# Editing an antibody against a Zobellviridae coil containing protein

The target, a coil containing protein from unclassified Zobellviridae: MSTVYILNRTRLIGENLEMHTRSTQAVCTELDIAHREMMERVADEIGRLARKGAREIYTTPLASNGNGIVIHYDDDEGVPMECYYQISTRELISE

The starting antibody Fv, with heavy (H:) and light (L:) chains each numbered sequentially: VH: QVQLQESGPGLVKPSETLSLTCAVSGHSVSDVPQWGWIRQPPGRGLEWIGSIFLGEFPDTNPSLKSRATISVDTSKNQFSLKLNSVTAADTAVYYCARYLGSRSAVDYWGQGTLVTVSS VL: DIQLTQSPSFLSASVGDRVTIICRASQGINNFLAWYQQKPGKAPKLLIYAAKKLQSGVPSRFSGSGSGTEFTLTISSLQPEDFATYYCQQSYSYPLTFGQGTKVEIK

Backbone model:
Amino acid sequence: MSTVYILNRTRLIGENLEMHTRSTQAVCTELDIAHREMMERVADEIGRLARKGAREIYTTPLASNGNGIVIHYDDDEGVPMECYYQISTRELISE
Amino acid sequence: QVQLQESGPGLVKPSETLSLTCAVSGHSVSDVPQWGWIRQPPGRGLEWIGSIFLGEFPDTNPSLKSRATISVDTSKNQFSLKLNSVTAADTAVYYCARYLGSRSAVDYWGQGTLVTVSS
Amino acid sequence: DIQLTQSPSFLSASVGDRVTIICRASQGINNFLAWYQQKPGKAPKLLIYAAKKLQSGVPSRFSGSGSGTEFTLTISSLQPEDFATYYCQQSYSYPLTFGQGTKVEIK
């Protein structure tokens, strides 16, 4: 049995935090690698949002366990938005 | 349009488990990032019990000392609370809640259900 | 845990009055503050989130201000339906916590 760590991103697809899409960003064999992938993608996303005119960009932990980050921002029209990155744990079944 | 409805026993004996279910209509439980539970003892203020984020990441109030479990059943469009080893101090109106994203303001509340813990 | 203290705990006011309720946090919470209205026998209703953003469907006589550790809910002209208990709530850190409440009654 092997443990894998799945990095997911959730983005809004509607206004006022009501609808989201979720996509897998990476599948990792080590938690440290998953954290490194998460931090890199969070930094890239912040840069992308800033270039698109987002304002008031900051981050908070997603949950108390530390395996997720929320990017908070206002879009270029002042609408509050969120983007989440989180790490899930799954069992790899190899037979 | 979104409606939340608590259900469960209104009377629970001390040391037993309080179980509540929140039925969600007007929205899919899986489309909203955070759901949870808040309670209010009669004549008292509001106390956060906990929440579950994305159906996978629960957080509960440390004051409940790990007695609370929050879970989601997407096939029934419901989420639930179990509170173990209850005492009279757990007597309260229990509200199920939809949280506004990760900002955790509560934009939809159930009607509330009184649960009394008594012999 | 972040403690929220509301003042006053009770106030008596007349229809048409300007009402101000203060919520103080035991540490900085940025703008992670919400305000709720609760009438007897009813669930709370969200009024303000992110310290100052008005929830959809809430009358414009309600407004919120503040950041960091001190926040204010203002009702610019009190209406008969505004007599209720008001709570602040922080979501800066877990556990989420509420103020003790402010009961607004008719004079």

Every structure and outcome below came from computational prediction, not from laboratory measurement.

## 1. H:Phe57 to Thr

H:Phe57, in CDR-H2, rested against target Gln86. Next to the parent sequence (the best design so far), the Thr variant was predicted to bind worse and was dropped. It could not be placed reliably on the target, but a short polar side chain probably covered less surface than the ring had.

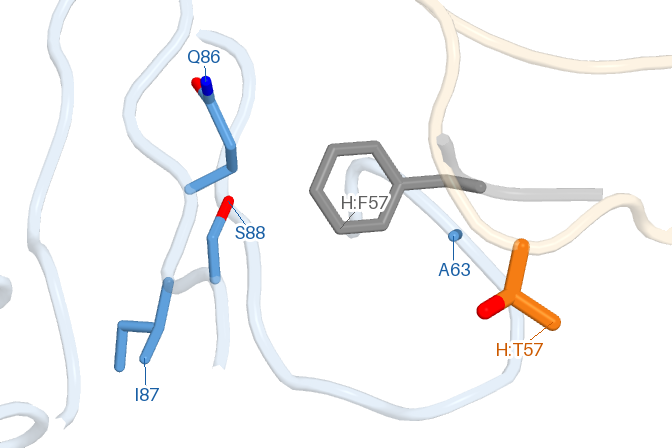
H:Phe57 to Thr, overlaid on the parent pose, with the old side chain gray, the new one orange and target Ala63, Gln86, Ile87 and Ser88 blue. In every panel, a dashed line is a polar contact in that particular model; the text follows the consensus of the predictions, so the two can differ.

## 2. H:Val32 to Trp, H:Gly101 to Ile, H:Arg103 to Lys

H:Val32 in CDR-H1 grazed target Glu18. In CDR-H3, H:Gly101 brushed target Leu17, Glu82 and Tyr84, while the H:Arg103 backbone hydrogen-bonded to that same Glu82. Predicted affinity fell relative to the parent sequence, which was retained. The new contacts were uncertain; added bulk at H:32 or H:101 may have crowded the interface.

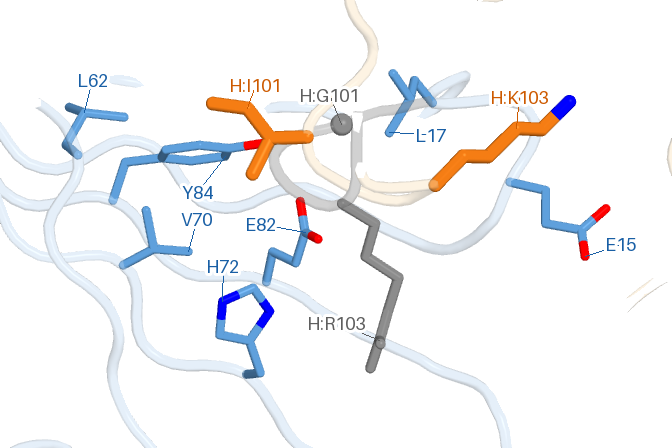
H:Gly101 to Ile and H:Arg103 to Lys, near target Leu17, His72, Glu82 and Tyr84.

## 3. H:Pro33 to Trp, H:Ser102 to Tyr, L:Lys53 to Ser

H:Pro33 in CDR-H1 lay against target Tyr84. H:Ser102 in CDR-H3 touched target Val70 and Tyr84 and hydrogen-bonded to target Glu82, while L:Lys53 in CDR-L2 skimmed target Asp74 and Pro80. Modelled binding went down, and the edits were discarded. No dependable pose emerged, perhaps because the large aromatics did not fit where compact residues had sat.

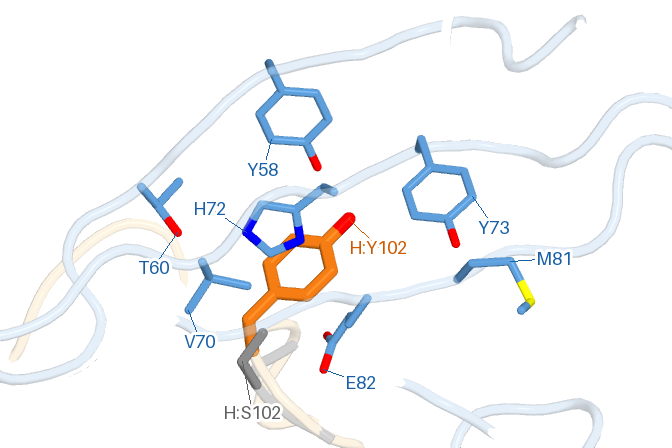
H:Ser102 to Tyr, overlaid on the parent pose near target Tyr58, Val70, His72 and Glu82.

## 4. H:Glu56 to Gln

H:Glu56 in CDR-H2 formed salt bridges with target Arg22 and Arg90 and a hydrogen bond to target Ser88. Compared with the parent sequence, the Gln variant was expected to bind worse, so Glu stayed. Its placement was unresolved, but Gln is about the size of Glu and uncharged, which suggested that this basic patch needed an acid.

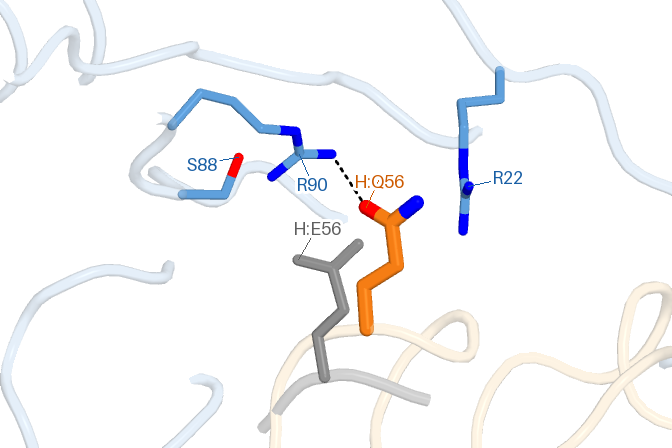
H:Glu56 to Gln, with target Arg22, Ser88 and Arg90.

## 5. H:Phe53 to Gly, H:Glu56 to Pro, L:Tyr49 to Phe

H:Phe53 in CDR-H2 covered target Leu62 and Tyr84, H:Glu56 paired with the target arginines, and framework residue L:Tyr49 grazed target Pro80. Computed affinity dropped, leaving the parent sequence in place. No trustworthy contacts could be read, though losing a hydrophobic ring and a paired charge probably mattered more than losing a hydroxyl.

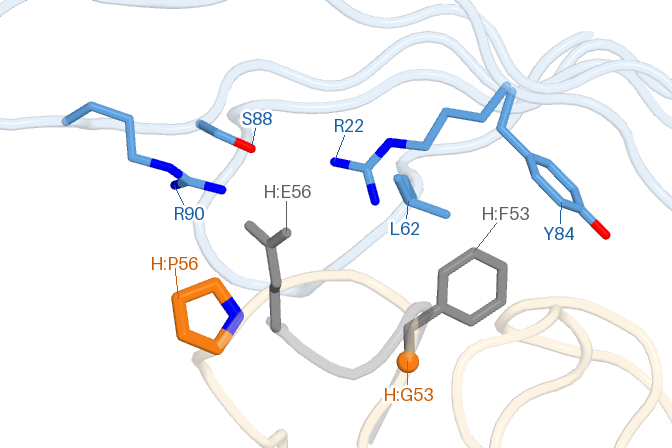
H:Glu56 to Pro and H:Phe53 to Gly, overlaid on the parent pose near target Arg22, Leu62, Tyr84 and Arg90.

## 6. H:Asp59 to Tyr

H:Asp59 in CDR-H2 hydrogen-bonded to the side chain and backbone of target Ser64. With Tyr, predicted binding stayed about level, and the parent sequence was kept.

The ring settled against target Leu62 and Ala63, and the pose shifted. H:Arg103 gained a salt bridge to target Asp74 and H:Ser102 reached target Pro80, but H:Ser102 left target Val70 and H:Pro33 left target Tyr84. Gains and losses appeared to cancel.

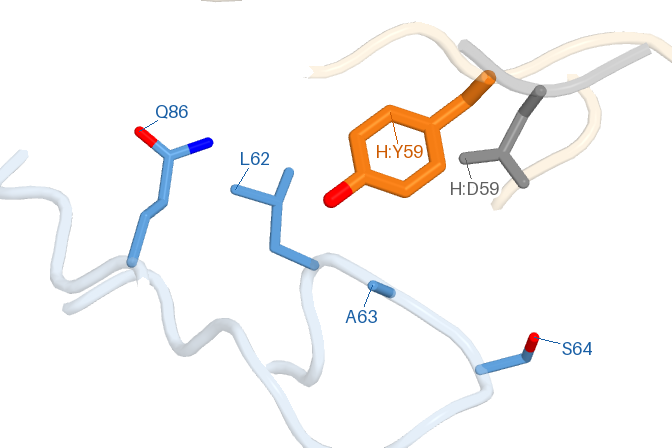
H:Asp59 to Tyr, with target Leu62, Ala63, Ser64 and Gln86.

## 7. H:Phe53 to Gly, H:Gly101 to Val, L:Asn31 to Gln

H:Phe53 sat on target Leu62 and Tyr84, H:Gly101 lightly met target Leu17, Glu82 and Tyr84, and L:Asn31 in CDR-L1 brushed target Tyr58. The variant was modelled as a weaker binder than the parent sequence and set aside. Its pose was uncertain; either a cavity at H:53 or crowding at H:101 could have been responsible.

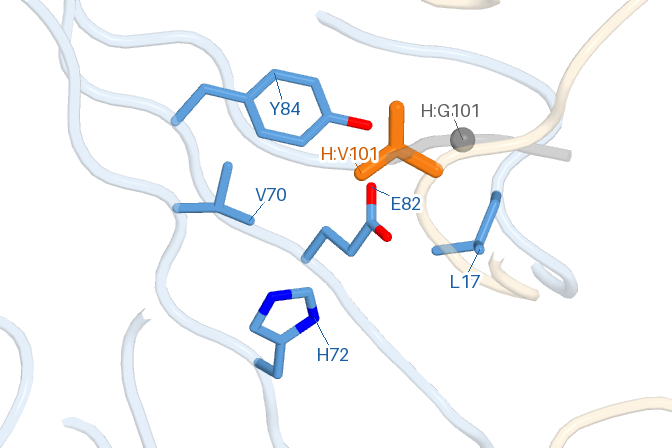
H:Gly101 to Val, overlaid on the parent pose near target Leu17, Glu82 and Tyr84.

## 8. H:Val32 to Tyr, H:Pro33 to Trp, H:Glu56 to Tyr

H:Val32 just reached target Glu18, H:Pro33 leaned on target Tyr84, and H:Glu56 engaged target Arg22, Ser88 and Arg90. Predicted affinity declined, so the parent sequence stood. No clear binding mode was found. Losing the acid had been enough in variant 4, and the bulky CDR-H1 rings may have added to the cost.

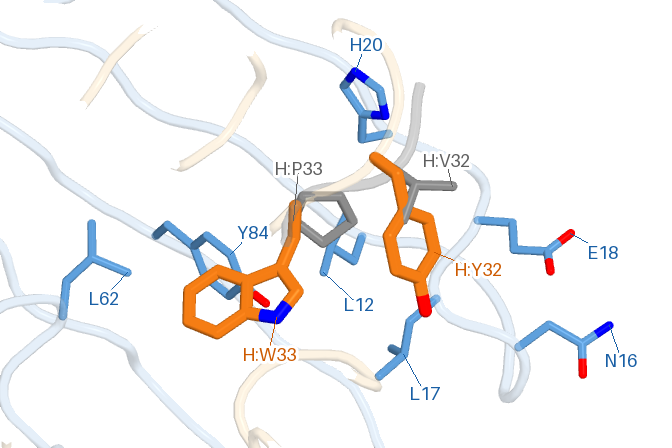
H:Pro33 to Trp and H:Val32 to Tyr, near target Leu17, Glu18, His20 and Tyr84.

## 9. H:Gly101 to Leu

H:Gly101 made only glancing contact with target Leu17, Glu82 and Tyr84. With Leu, computed binding went down, and Gly was retained. The complex could not be modelled with confidence, but this lone edit suggested that the site had little room for a side chain, or that CDR-H3 needed the backbone freedom of glycine.

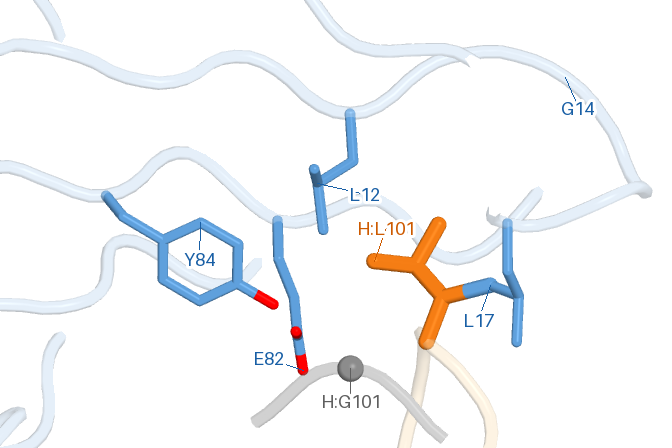
H:Gly101 to Leu, with target Leu12, Leu17, Glu82 and Tyr84.

## 10. H:Gln34 to Tyr, H:Ser102 to Met, L:Asn30 to Arg

Neither H:Gln34 in CDR-H1 nor L:Asn30 in CDR-L1 touched the target consistently. H:Ser102 contacted target Val70, Glu82 and Tyr84. Next to the parent sequence, this variant was predicted to bind better, and it became the new parent sequence.

H:Tyr34 pressed against target Tyr84. H:Met102 lay across target Val70 and His72, its backbone hydrogen-bonding to target Glu82 and Tyr84. L:Arg30 touched target Glu56 and formed a salt bridge with target Asp74. The pose shifted, bringing H:Phe57 onto target Leu62 and Ala63, while H:Pro33 left target Tyr84 and H:Asp59 lost its bonds to target Ser64. Added nonpolar contact and charge pairing plausibly helped, though no single edit could be credited.

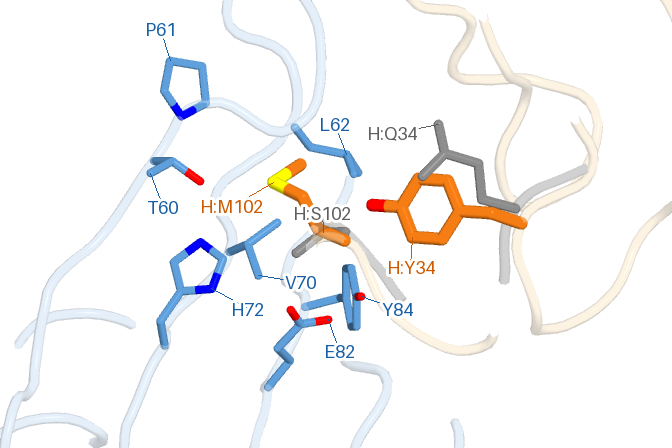
H:Ser102 to Met and H:Gln34 to Tyr, near target Val70, His72, Glu82 and Tyr84.

## 11. H:Phe53 to Tyr, H:Leu54 to Ala, H:Glu56 to Tyr

In CDR-H2, H:Phe53 covered target Leu62 and Tyr84, H:Leu54 met target Arg22 and Gln86, and H:Glu56 bonded to target Ser88 and Arg90. Predicted affinity fell sharply relative to the parent sequence, and the edits were abandoned. The geometry was unreliable, but losing the salt bridge while trimming nearby packing probably loosened this loop's hold.

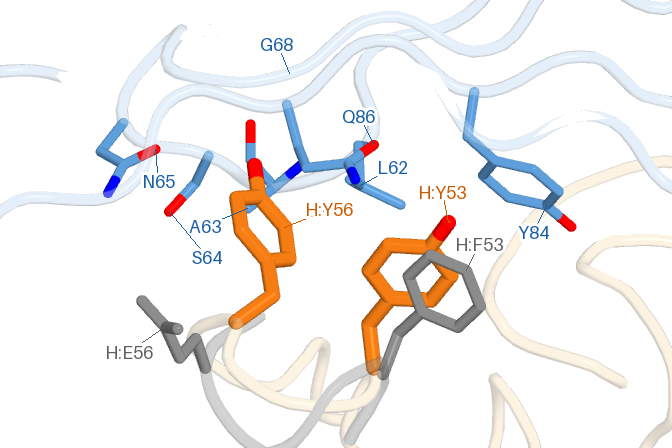
H:Phe53 to Tyr and H:Glu56 to Tyr, overlaid on the parent pose near target Leu62, Ser64, Tyr84 and Gln86.

## 12. H:Asp31 to Glu, H:Leu54 to Arg, H:Arg98 to Lys

H:Asp31 in CDR-H1 grazed target His20, H:Leu54 rested on target Arg22 and Gln86, and H:Arg98 in CDR-H3 had no lasting target contact. Modelled binding went down steeply, and the parent sequence was kept. No credible pose resulted. An arginine beside target Arg22 may have caused repulsion, although the other edits could also have contributed.

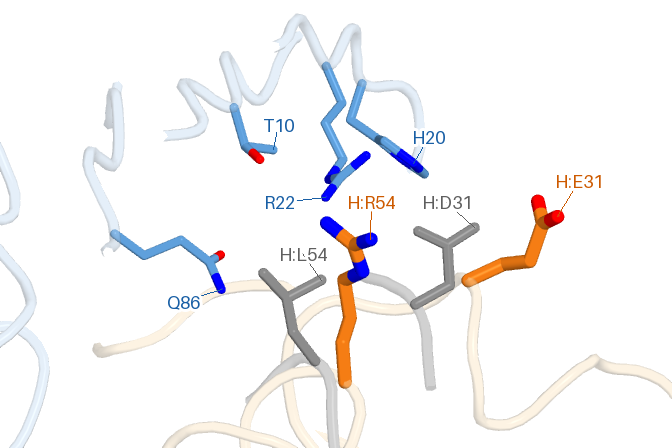
H:Leu54 to Arg and H:Asp31 to Glu, with target Thr10, His20, Arg22 and Gln86.

## 13. H:Asp31 to Asn, H:Asp59 to Phe, L:Arg30 to Tyr

H:Asp31 brushed target His20, H:Asp59 skimmed target Leu62 through Ser64, and L:Arg30 engaged target Glu56 and Asp74. The variant was expected to bind worse than the parent sequence and was not adopted.

H:Asn31 kept its faint contact and H:Phe59 packed against target Leu62, but L:Tyr30 only grazed target Glu56. The lost salt bridge seemed the likeliest cause, since variant 6 had tolerated an aromatic at H:59.

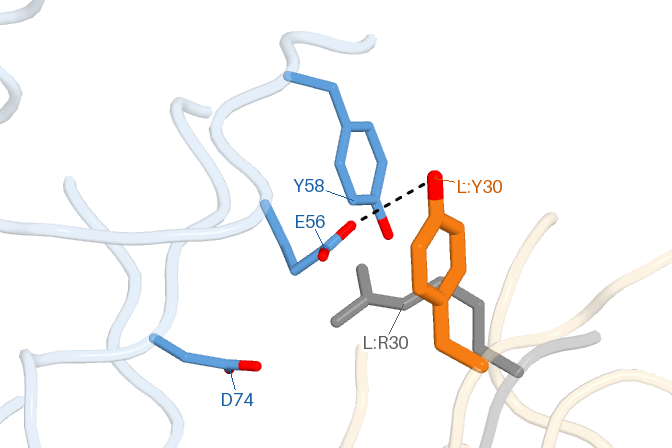
L:Arg30 to Tyr, with target Glu56, Tyr58 and Asp74.

## 14. H:Asp31 to Ser, H:Glu56 to Asp, H:Gly101 to Leu

H:Asp31 lightly touched target His20, H:Glu56 held target Ser88 and Arg90, and H:Gly101 bordered target Glu82 and Tyr84. Computed affinity fell far below that of the parent sequence, which remained. The contacts were unresolved. Asp kept the charge but may have lacked the reach, and H:Leu101 had already been unfavorable alone.

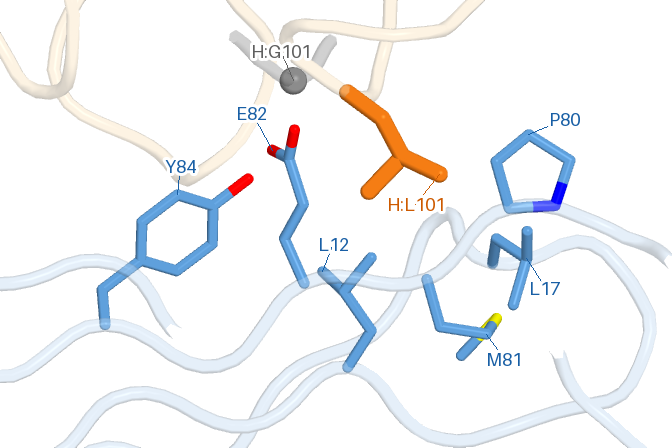
H:Gly101 to Leu, near target Leu17, Pro80, Glu82 and Tyr84.

## 15. H:Phe53 to Met, H:Gly101 to Val, H:Arg103 to Gly

H:Phe53 lay on target Leu62 and Tyr84, and H:Gly101 grazed target Glu82 and Tyr84. H:Arg103 by now packed against and hydrogen-bonded to target Tyr58 and His72, and held target Glu82 through a salt bridge and a backbone hydrogen bond. Predicted binding went down greatly, and the variant was rejected. It had no reliable placement; the missing arginine, the missing ring and branching at H:101 were all plausible costs.

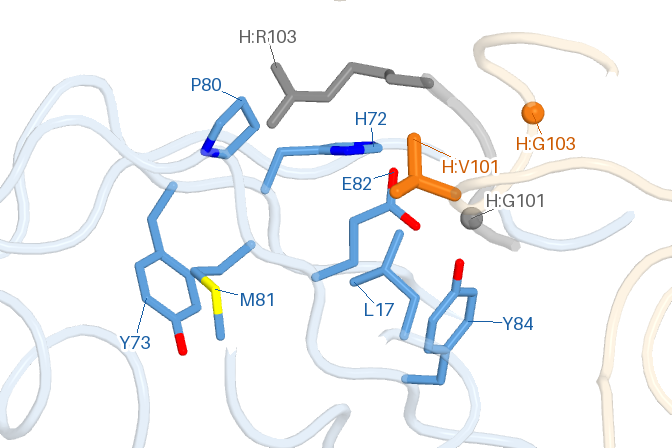
H:Arg103 to Gly and H:Gly101 to Val, overlaid on the parent pose near target His72, Glu82 and Tyr84.

## 16. H:Pro33 to Ala

H:Pro33 no longer touched the target consistently. Next to the parent sequence, the Ala variant was predicted to bind far better, and it took over as the parent sequence.

H:Ala33 made no steady contact either. Elsewhere, H:Val32 and H:Tyr34 reached target Leu17, and the H:Glu56 backbone hydrogen-bonded to target Asn65. H:Met102 left target His72, and both it and H:Arg103 lost backbone bonds to target Glu82. These trades did not clearly explain so large a gain. Removing the rigid proline may have let CDR-H1 settle more favorably.

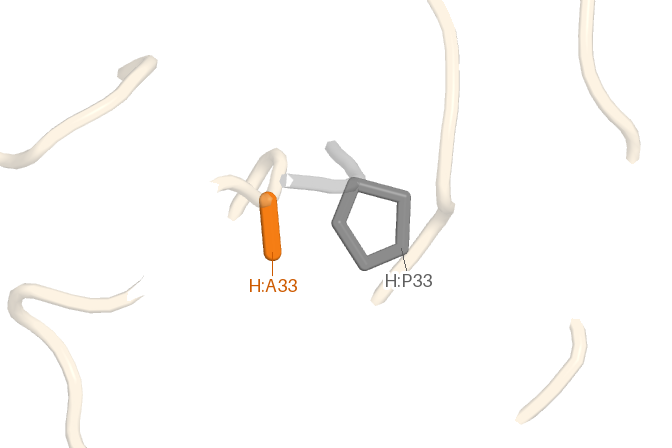
H:Pro33 to Ala, with no target residue near enough to be drawn.

## 17. H:Pro58 to Val, H:Ala105 to Pro, L:Asn31 to Ser

H:Pro58 in CDR-H2 shared a backbone-to-backbone hydrogen bond with target Ser64. H:Ala105 in CDR-H3 and L:Asn31 had no stable target contacts. Predicted affinity rose relative to the parent sequence, and all three edits were kept.

H:Val58 only brushed target Ala63 and Ser64, and the other new residues made no steady contact. H:Val32 moved from target Leu17 to target Thr10 and Arg22, H:Tyr34 traded that Leu17 for a hydrogen bond to target Tyr84, and H:Glu56 released target Asn65. The benefit was probably indirect, through loop shape, and could not be assigned to one edit.

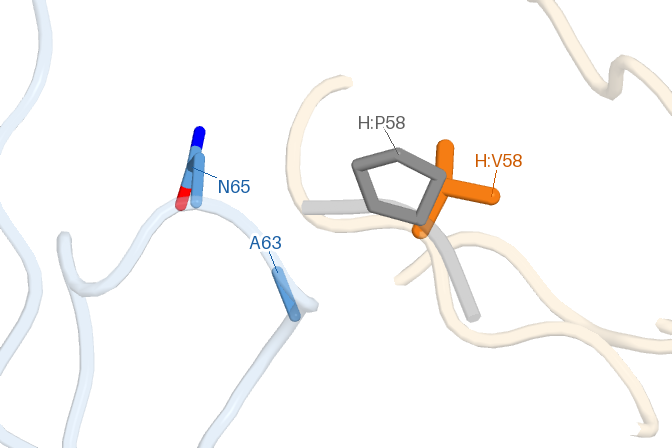
H:Pro58 to Val, with target Ala63 and Asn65.

## The final design and what the target favors

The best design combined the edits of variants 10, 16 and 17. It had a confidently modelled interface and was predicted to bind far better than the starting antibody.

Its sequence: VH: QVQLQESGPGLVKPSETLSLTCAVSGHSVSDVAYWGWIRQPPGRGLEWIGSIFLGEFVDTNPSLKSRATISVDTSKNQFSLKLNSVTAADTAVYYCARYLGMRSPVDYWGQGTLVTVSS VL: DIQLTQSPSFLSASVGDRVTIICRASQGIRSFLAWYQQKPGKAPKLLIYAAKKLQSGVPSRFSGSGSGTEFTLTISSLQPEDFATYYCQQSYSYPLTFGQGTKVEIK

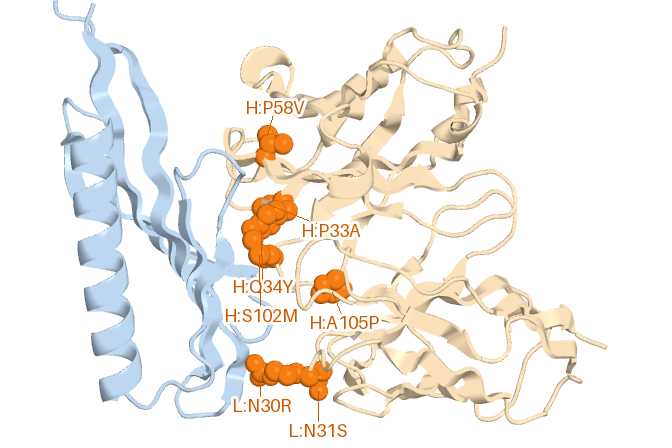
The whole final complex, with the target pale blue, the antibody pale orange and the side chains that differ from the start as orange spheres.

The predictions favored aromatic and nonpolar side chains across the target's strands and the adjoining loop: H:Tyr34 and H:Phe53 around target Tyr84, H:Phe57 over target Leu62 and Gln86, H:Val32 and H:Leu54 beside target Arg22, and H:Met102 on target His72. H:Arg103 also lay against that histidine, and the CDR-H3 backbone hydrogen-bonded to target Glu82 and Tyr84.

Around this core they favored complementary charges, most clearly glutamate at H:56 facing target Arg90, and probably arginine at L:30 facing target Asp74. L:Lys53 also paired with target Glu15. Residues with little contact mattered too, with glycine preferred at H:101 and alanine at H:33.

The predictions argued against neutralizing H:Glu56, replacing H:Phe57 with a small polar residue, or adding bulk at H:101. Less certainly, because the edits came in groups, they disfavored replacing H:Phe53 or H:Arg103, putting tryptophan at H:33, and placing a positive charge at H:54.